User: Which surface does this nanobody cover on its target, a DUF167 domain-containing protein from a Candidatus Saccharibacteria bacterium?

Target: MNVTKVTLTVKPNSKTDLVQKVGDELVVRVKARAVDGKANETVIKLVADYLGLPKTHLQIKRGATGKHKVIEIDT

Starting nanobody: DVQLVESGGGLVQPGGSLRLSCAASESIRRVSLMAWYRQGPGEQRELVAVINYRMFPIYADSVKGRFTISRDNAKNMVYLLMSNLRPEDTAVYYCNRFRGKPWGQGTQVTVSS

Backbone model:
Amino acid sequence: MNVTKVTLTVKPNSKTDLVQKVGDELVVRVKARAVDGKANETVIKLVADYLGLPKTHLQIKRGATGKHKVIEIDT
Amino acid sequence: DVQLVESGGGLVQPGGSLRLSCAASESIRRVSLMAWYRQGPGEQRELVAVINYRMFPIYADSVKGRFTISRDNAKNMVYLLMSNLRPEDTAVYYCNRFRGKPWGQGTQVTVSS
């Protein structure tokens, strides 16, 4: 079974909204102070922009309330 | 109309390596996502790897750690370096824009046990 996933770490309370590649993962910096459900919309937007995919193709599969998240890509 | 020509396939023993090439007829510099797909006998075409314009790769779980996708925007080339090949990797491999059409002829990879 082939599943396309991207692992990321969210760093809140940052100076800028930014996505960086670190090894095989992404580090997503957000200005927001929290990594809760509200921040997830921002994370999805930033990751979608970074990857060049529409937001609607991305879904958080794990870590919805934590800093370590797994995004599944609709292929 | 962009045409994509895949090459580099062949017959290889299990554990072997191959590098596939994809030549585009026009610039791929502005193409956000380039991808490799494969279709095995009696199977549906499946995504193998994708690479964006920032050179970030995403791999299917079945090939992660064994395959490496890369792109050369200056030469309008996309590559797939396949290592530690298994019989299950036997398929016709296609290059395209992510979710793009039409498809090229592909290049056959056969891993014989």

Reply: It covers a largely hydrophobic patch where the target's strands, carrying Thr4, Val6, Leu26 and Ile73, meet a helix bearing Tyr50 and Leu51. Numbering is sequential along each chain, with no antibody scheme. Every structure and binding effect here is computed, and none of these binders has been made or tested.

User: With that nanobody as the baseline, what do Leu33→Tyr in CDR1 and Phe98→Met in CDR3 do together?

Reply: Predicted binding is weaker. Both original side chains rest on target Leu53, and the variant has no reliable pose, so its contacts cannot show which mutation matters.

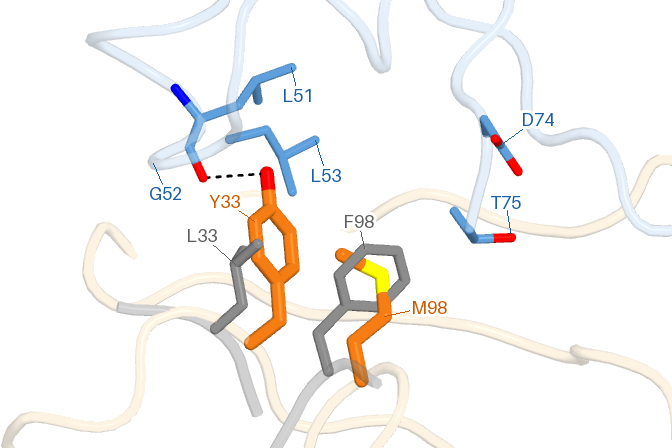
Leu33→Tyr and Phe98→Met near target Leu53 and Thr75, with old side chains gray, new ones orange and target residues blue. Dashes in these pictures mark polar contacts in a single prediction; the description keeps to bonds found in a majority of the models.

User: And Leu33→Tyr alone?

Reply: It is predicted to be strongly deleterious, again with no dependable pose. An aromatic ring may be too bulky for the space leucine fills beside target Leu53.

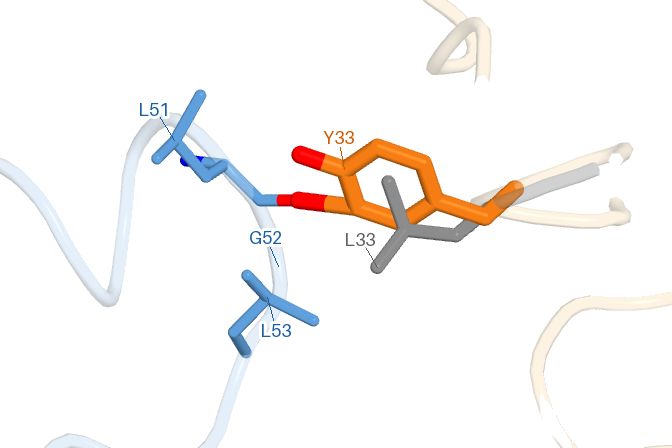
Leu33→Tyr with target Leu51, Gly52 and Leu53.

User: What about Ser32→Glu, next door?

Reply: The prediction is neutral. Serine grazes target Leu51 and Gly52, and glutamate only Gly52, so the new charge apparently finds no partner.

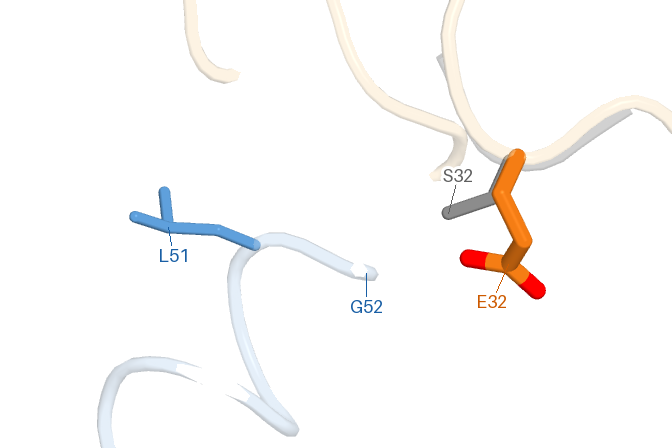
Ser32→Glu beside target Leu51 and Gly52.

User: How do Asn52→Tyr and Arg54→Lys fare in CDR2?

Reply: The predicted effect is negative. In the baseline, Asn52 hydrogen-bonds to the backbone of target Tyr50, while Arg54 lies against that residue. The variant cannot be placed confidently, and either mutation could be disturbing this hold on the helix.

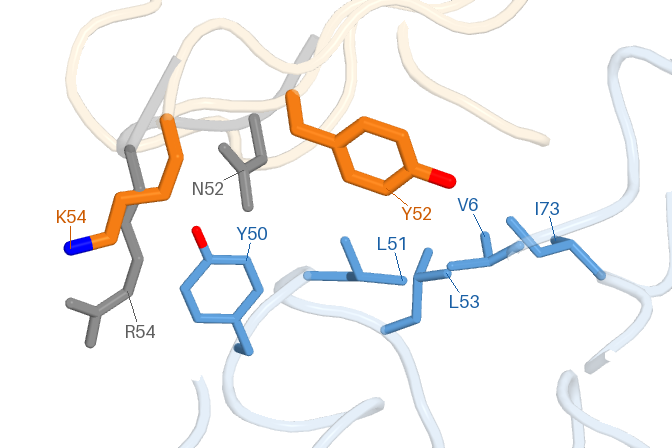
Asn52→Tyr and Arg54→Lys around target Tyr50 and Leu51.

User: Suppose the step is Leu33→Met with Tyr59→Phe in CDR2?

Reply: Predicted binding is essentially unchanged. Flexible methionine keeps the contact with target Leu53 and adds Leu51, while neither ring at binder position 59 makes steady contact. Binder Tyr53 gains a hydrogen bond to target Asp49's backbone, but binder Ile58 loses target Leu51 and Ile73, so gains and losses may cancel.

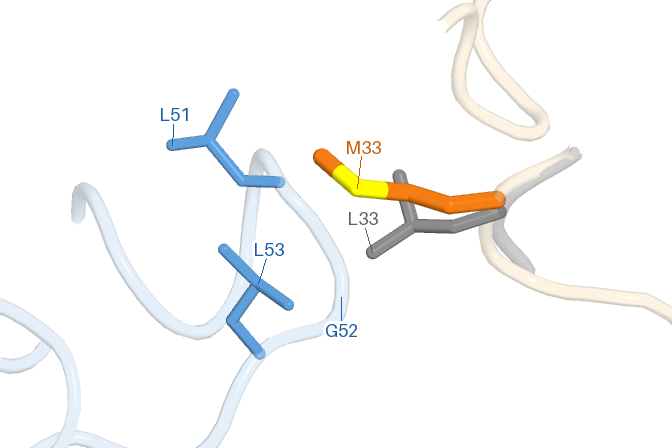
Leu33→Met with target Leu51, Gly52 and Leu53.

User: What happens with Phe56→Ile and Ile58→Tyr, both in CDR2?

Reply: The pair is expected to reduce affinity sharply, and no credible pose emerges. Phe56 normally nestles among target Val6, Lys21, Leu26, Tyr50 and Leu51, and Ile58 against Thr4, Val6, Leu51 and Ile73. Shrinking one while enlarging the other probably spoils this hydrophobic fit.

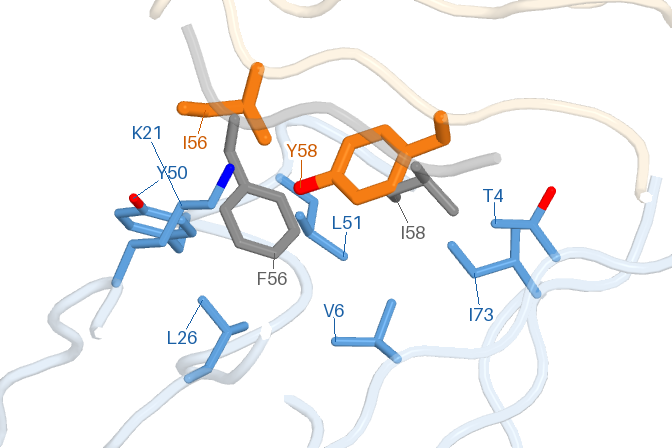
Phe56→Ile and Ile58→Tyr among target Thr4, Val6, Leu26, Tyr50, Leu51 and Ile73.

User: And Met55→Glu in CDR2, combined with Phe98→Tyr?

Reply: Together they are predicted to be neutral. Either side chain at position 55 only brushes target Lys21. Tyr98 stays on target Leu53 and adds hydrogen bonds to His57 and the Asp74 backbone, while binder Glu46 and Asp61 gain packing against target Asn2 and Lys5, respectively. These extra contacts bring no evident benefit.

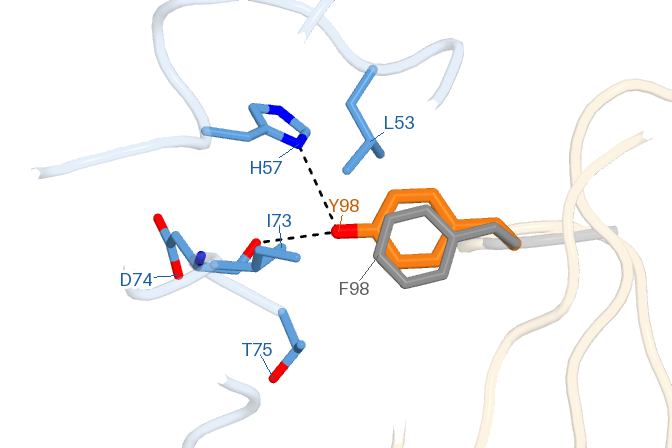
Phe98→Tyr near target Leu53, His57 and Asp74.

User: What does Met55→Glu do by itself?

Reply: Predicted binding stays about the same. Glutamate could in principle pair with target Lys21, but like methionine it hardly reaches it.

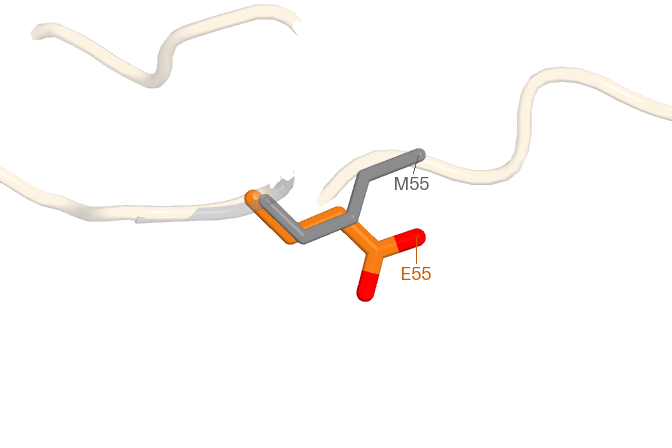
Met55→Glu, with no target residue close enough to draw.

User: How about Asn52→Gln with Ile58→Val?

Reply: Predicted binding is reduced, and the pose is uncertain. Longer glutamine might misplace the amide that bonds to target Tyr50's backbone, or smaller valine might leave a gap by target Val6 and Ile73. This step cannot separate the two.

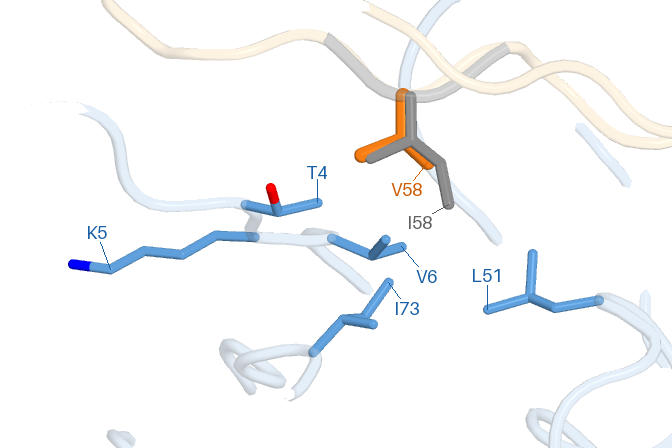
Ile58→Val laid onto the baseline's pose, near target Thr4, Val6, Leu51 and Ile73.

User: And Ile58→Leu with Phe98→Leu?

Reply: Predicted binding is much stronger, and this becomes the baseline. Leu58 keeps target Thr4 and Ile73 but gives up Val6 and Leu51. Position 98 moves from target Leu53 to Thr75, and binder Leu47 from Thr75 to Asn2. Binder Asn52 and Arg54 gain hydrogen bonds to the backbones of target Leu51 and Tyr50, respectively. The leucines may let the nanobody settle better against the helix, though neither can be credited alone.

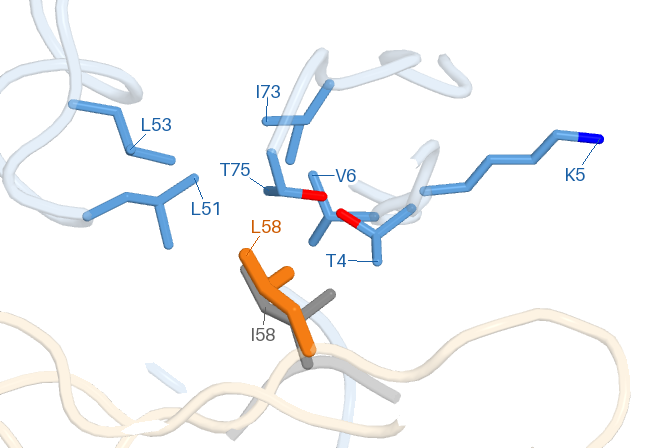
Ile58→Leu among target Thr4, Val6, Leu51 and Ile73.

User: From there, what does Phe56→Val do?

Reply: The predicted effect is strongly negative, with no trustworthy pose. In this baseline the ring touches target Val6, Lys21, Asp24, Leu26, Tyr50 and Leu51. Valine is probably too short to span that pocket.

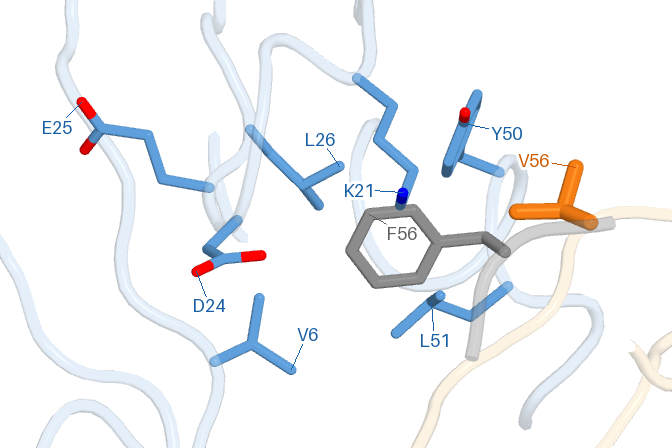
Phe56→Val amid target Val6, Lys21, Asp24, Leu26, Tyr50 and Leu51.

User: What about Arg99→Asn in CDR3?

Reply: Predicted binding is far weaker. Arginine forms a salt bridge with target Asp74, whereas short, uncharged asparagine makes no lasting contact. Losing that charge pair is the likely cause.

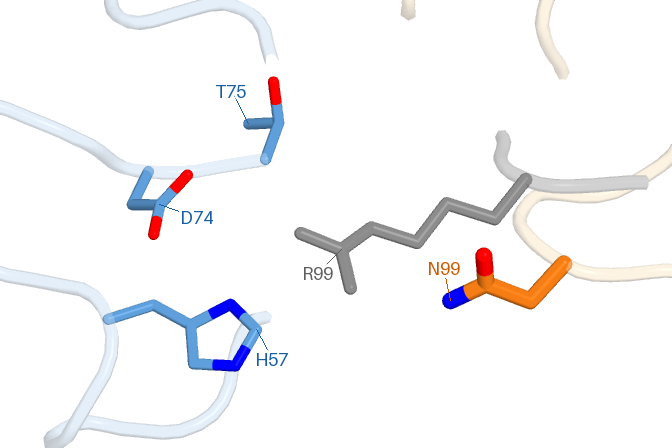
Arg99→Asn near target His57, Asp74 and Thr75.

User: And Tyr59→Asn?

Reply: It is predicted to be deleterious. Both side chains merely skim target Thr4, so the contacts do not explain this. Since phenylalanine was tolerated in an earlier pair, a ring here may support the nanobody's own structure.

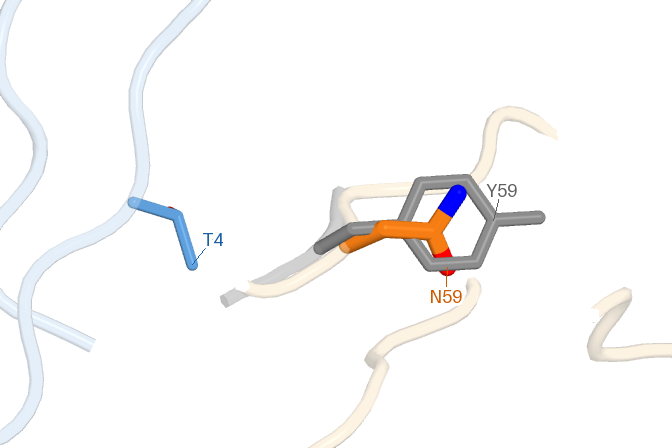
Tyr59→Asn beside target Thr4.

User: How does Phe56→Leu turn out?

Reply: It is expected to reduce affinity greatly, and leaves no convincing pose. Leucine is hydrophobic too, but seemingly cannot replace the broad, flat ring between target Val6, Leu26 and Tyr50.

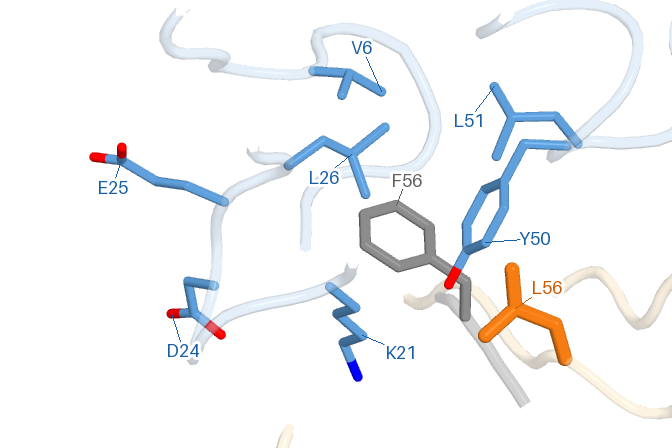
Phe56→Leu amid target Val6, Lys21, Leu26, Tyr50 and Leu51.

User: What about Leu33→Asn?

Reply: Predicted binding is improved, and the mutation joins the baseline. Leucine's packing on target Leu53 gives way to hydrogen bonds with the backbone of target Leu51 and Gly52. Helix ends often expose unpaired backbone groups, which may explain why a compact amide suits this spot.

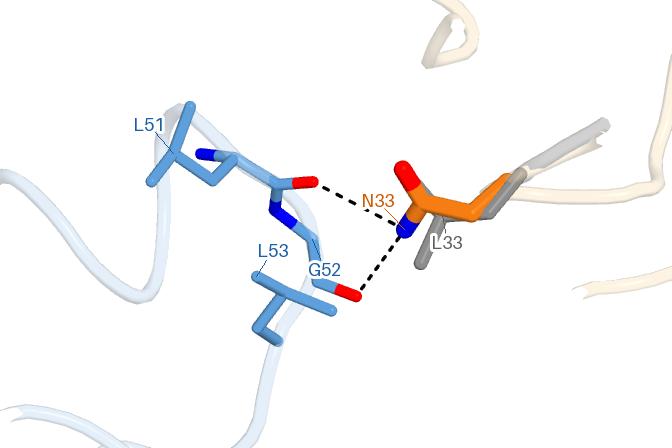
Leu33→Asn with target Leu51, Gly52 and Leu53.

User: And Met34→Leu, also in CDR1?

Reply: The prediction is neutral. Neither side chain engages the target consistently, so the interface seems indifferent to the swap.

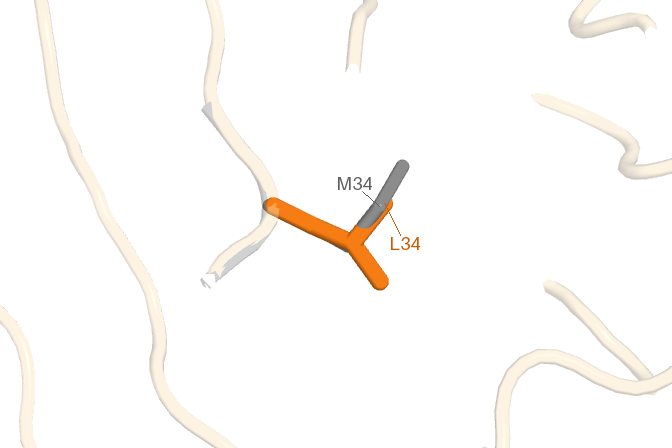
Met34→Leu, with no target residue near enough to show.

User: What does Val31→Ile do in that loop?

Reply: Predicted binding is about unchanged. Neither residue holds a contact with the target. Binder Arg54 loses its hydrogen bond to target Tyr50's backbone, at no apparent cost.

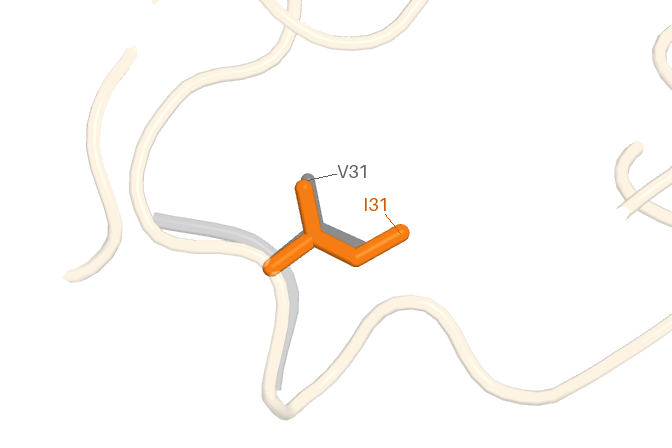
Val31→Ile, with no target residue within drawing range.

User: Which design is best overall?

Reply: The one carrying Leu33→Asn, Ile58→Leu and Phe98→Leu. Its predicted binding is much stronger than the starting nanobody's, and its interface is modelled with confidence.

Final nanobody: DVQLVESGGGLVQPGGSLRLSCAASESIRRVSNMAWYRQGPGEQRELVAVINYRMFPLYADSVKGRFTISRDNAKNMVYLLMSNLRPEDTAVYYCNRLRGKPWGQGTQVTVSS

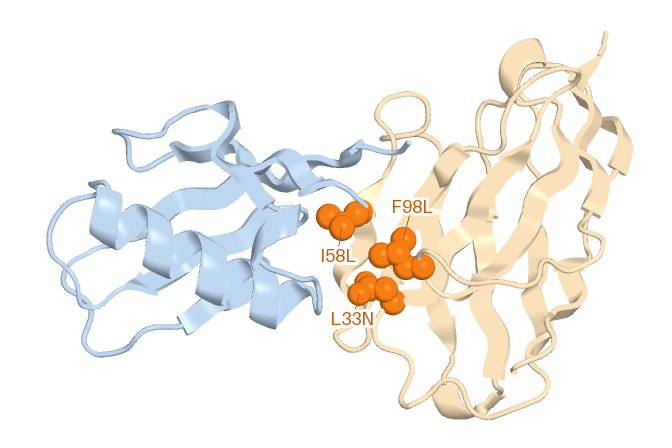
The final complex, target pale blue and binder pale orange, with side chains that differ from the start as orange spheres.

User: So what does this target want from a binder?

Reply: The predictions favor phenylalanine at binder position 56, filling the pocket around target Val6, Leu26, Tyr50 and Leu51. They also favor leucines at 58 and 98, supported only as a pair, against target Thr4 and Ile73 and against Thr75, respectively.

Around that core, they favor hydrogen bonds to the target's backbone from Asp49 to Gly52, supplied by binder Ser32, Asn33, Asn52, Tyr53 and Arg54. Among these, Asn33 has the clearest support. Binder Arg99 should keep its long, positive side chain for target Asp74. Binder Asp61 also pairs with target Lys5, though no step probes it.

The predictions argue against smaller aliphatic residues at binder position 56, tyrosine at 33, and asparagine at 59 or 99. Enlarging Asn52 looks risky too, though it occurs only alongside other mutations. The swaps tried at 31, 32, 34 and 55 make little predicted difference.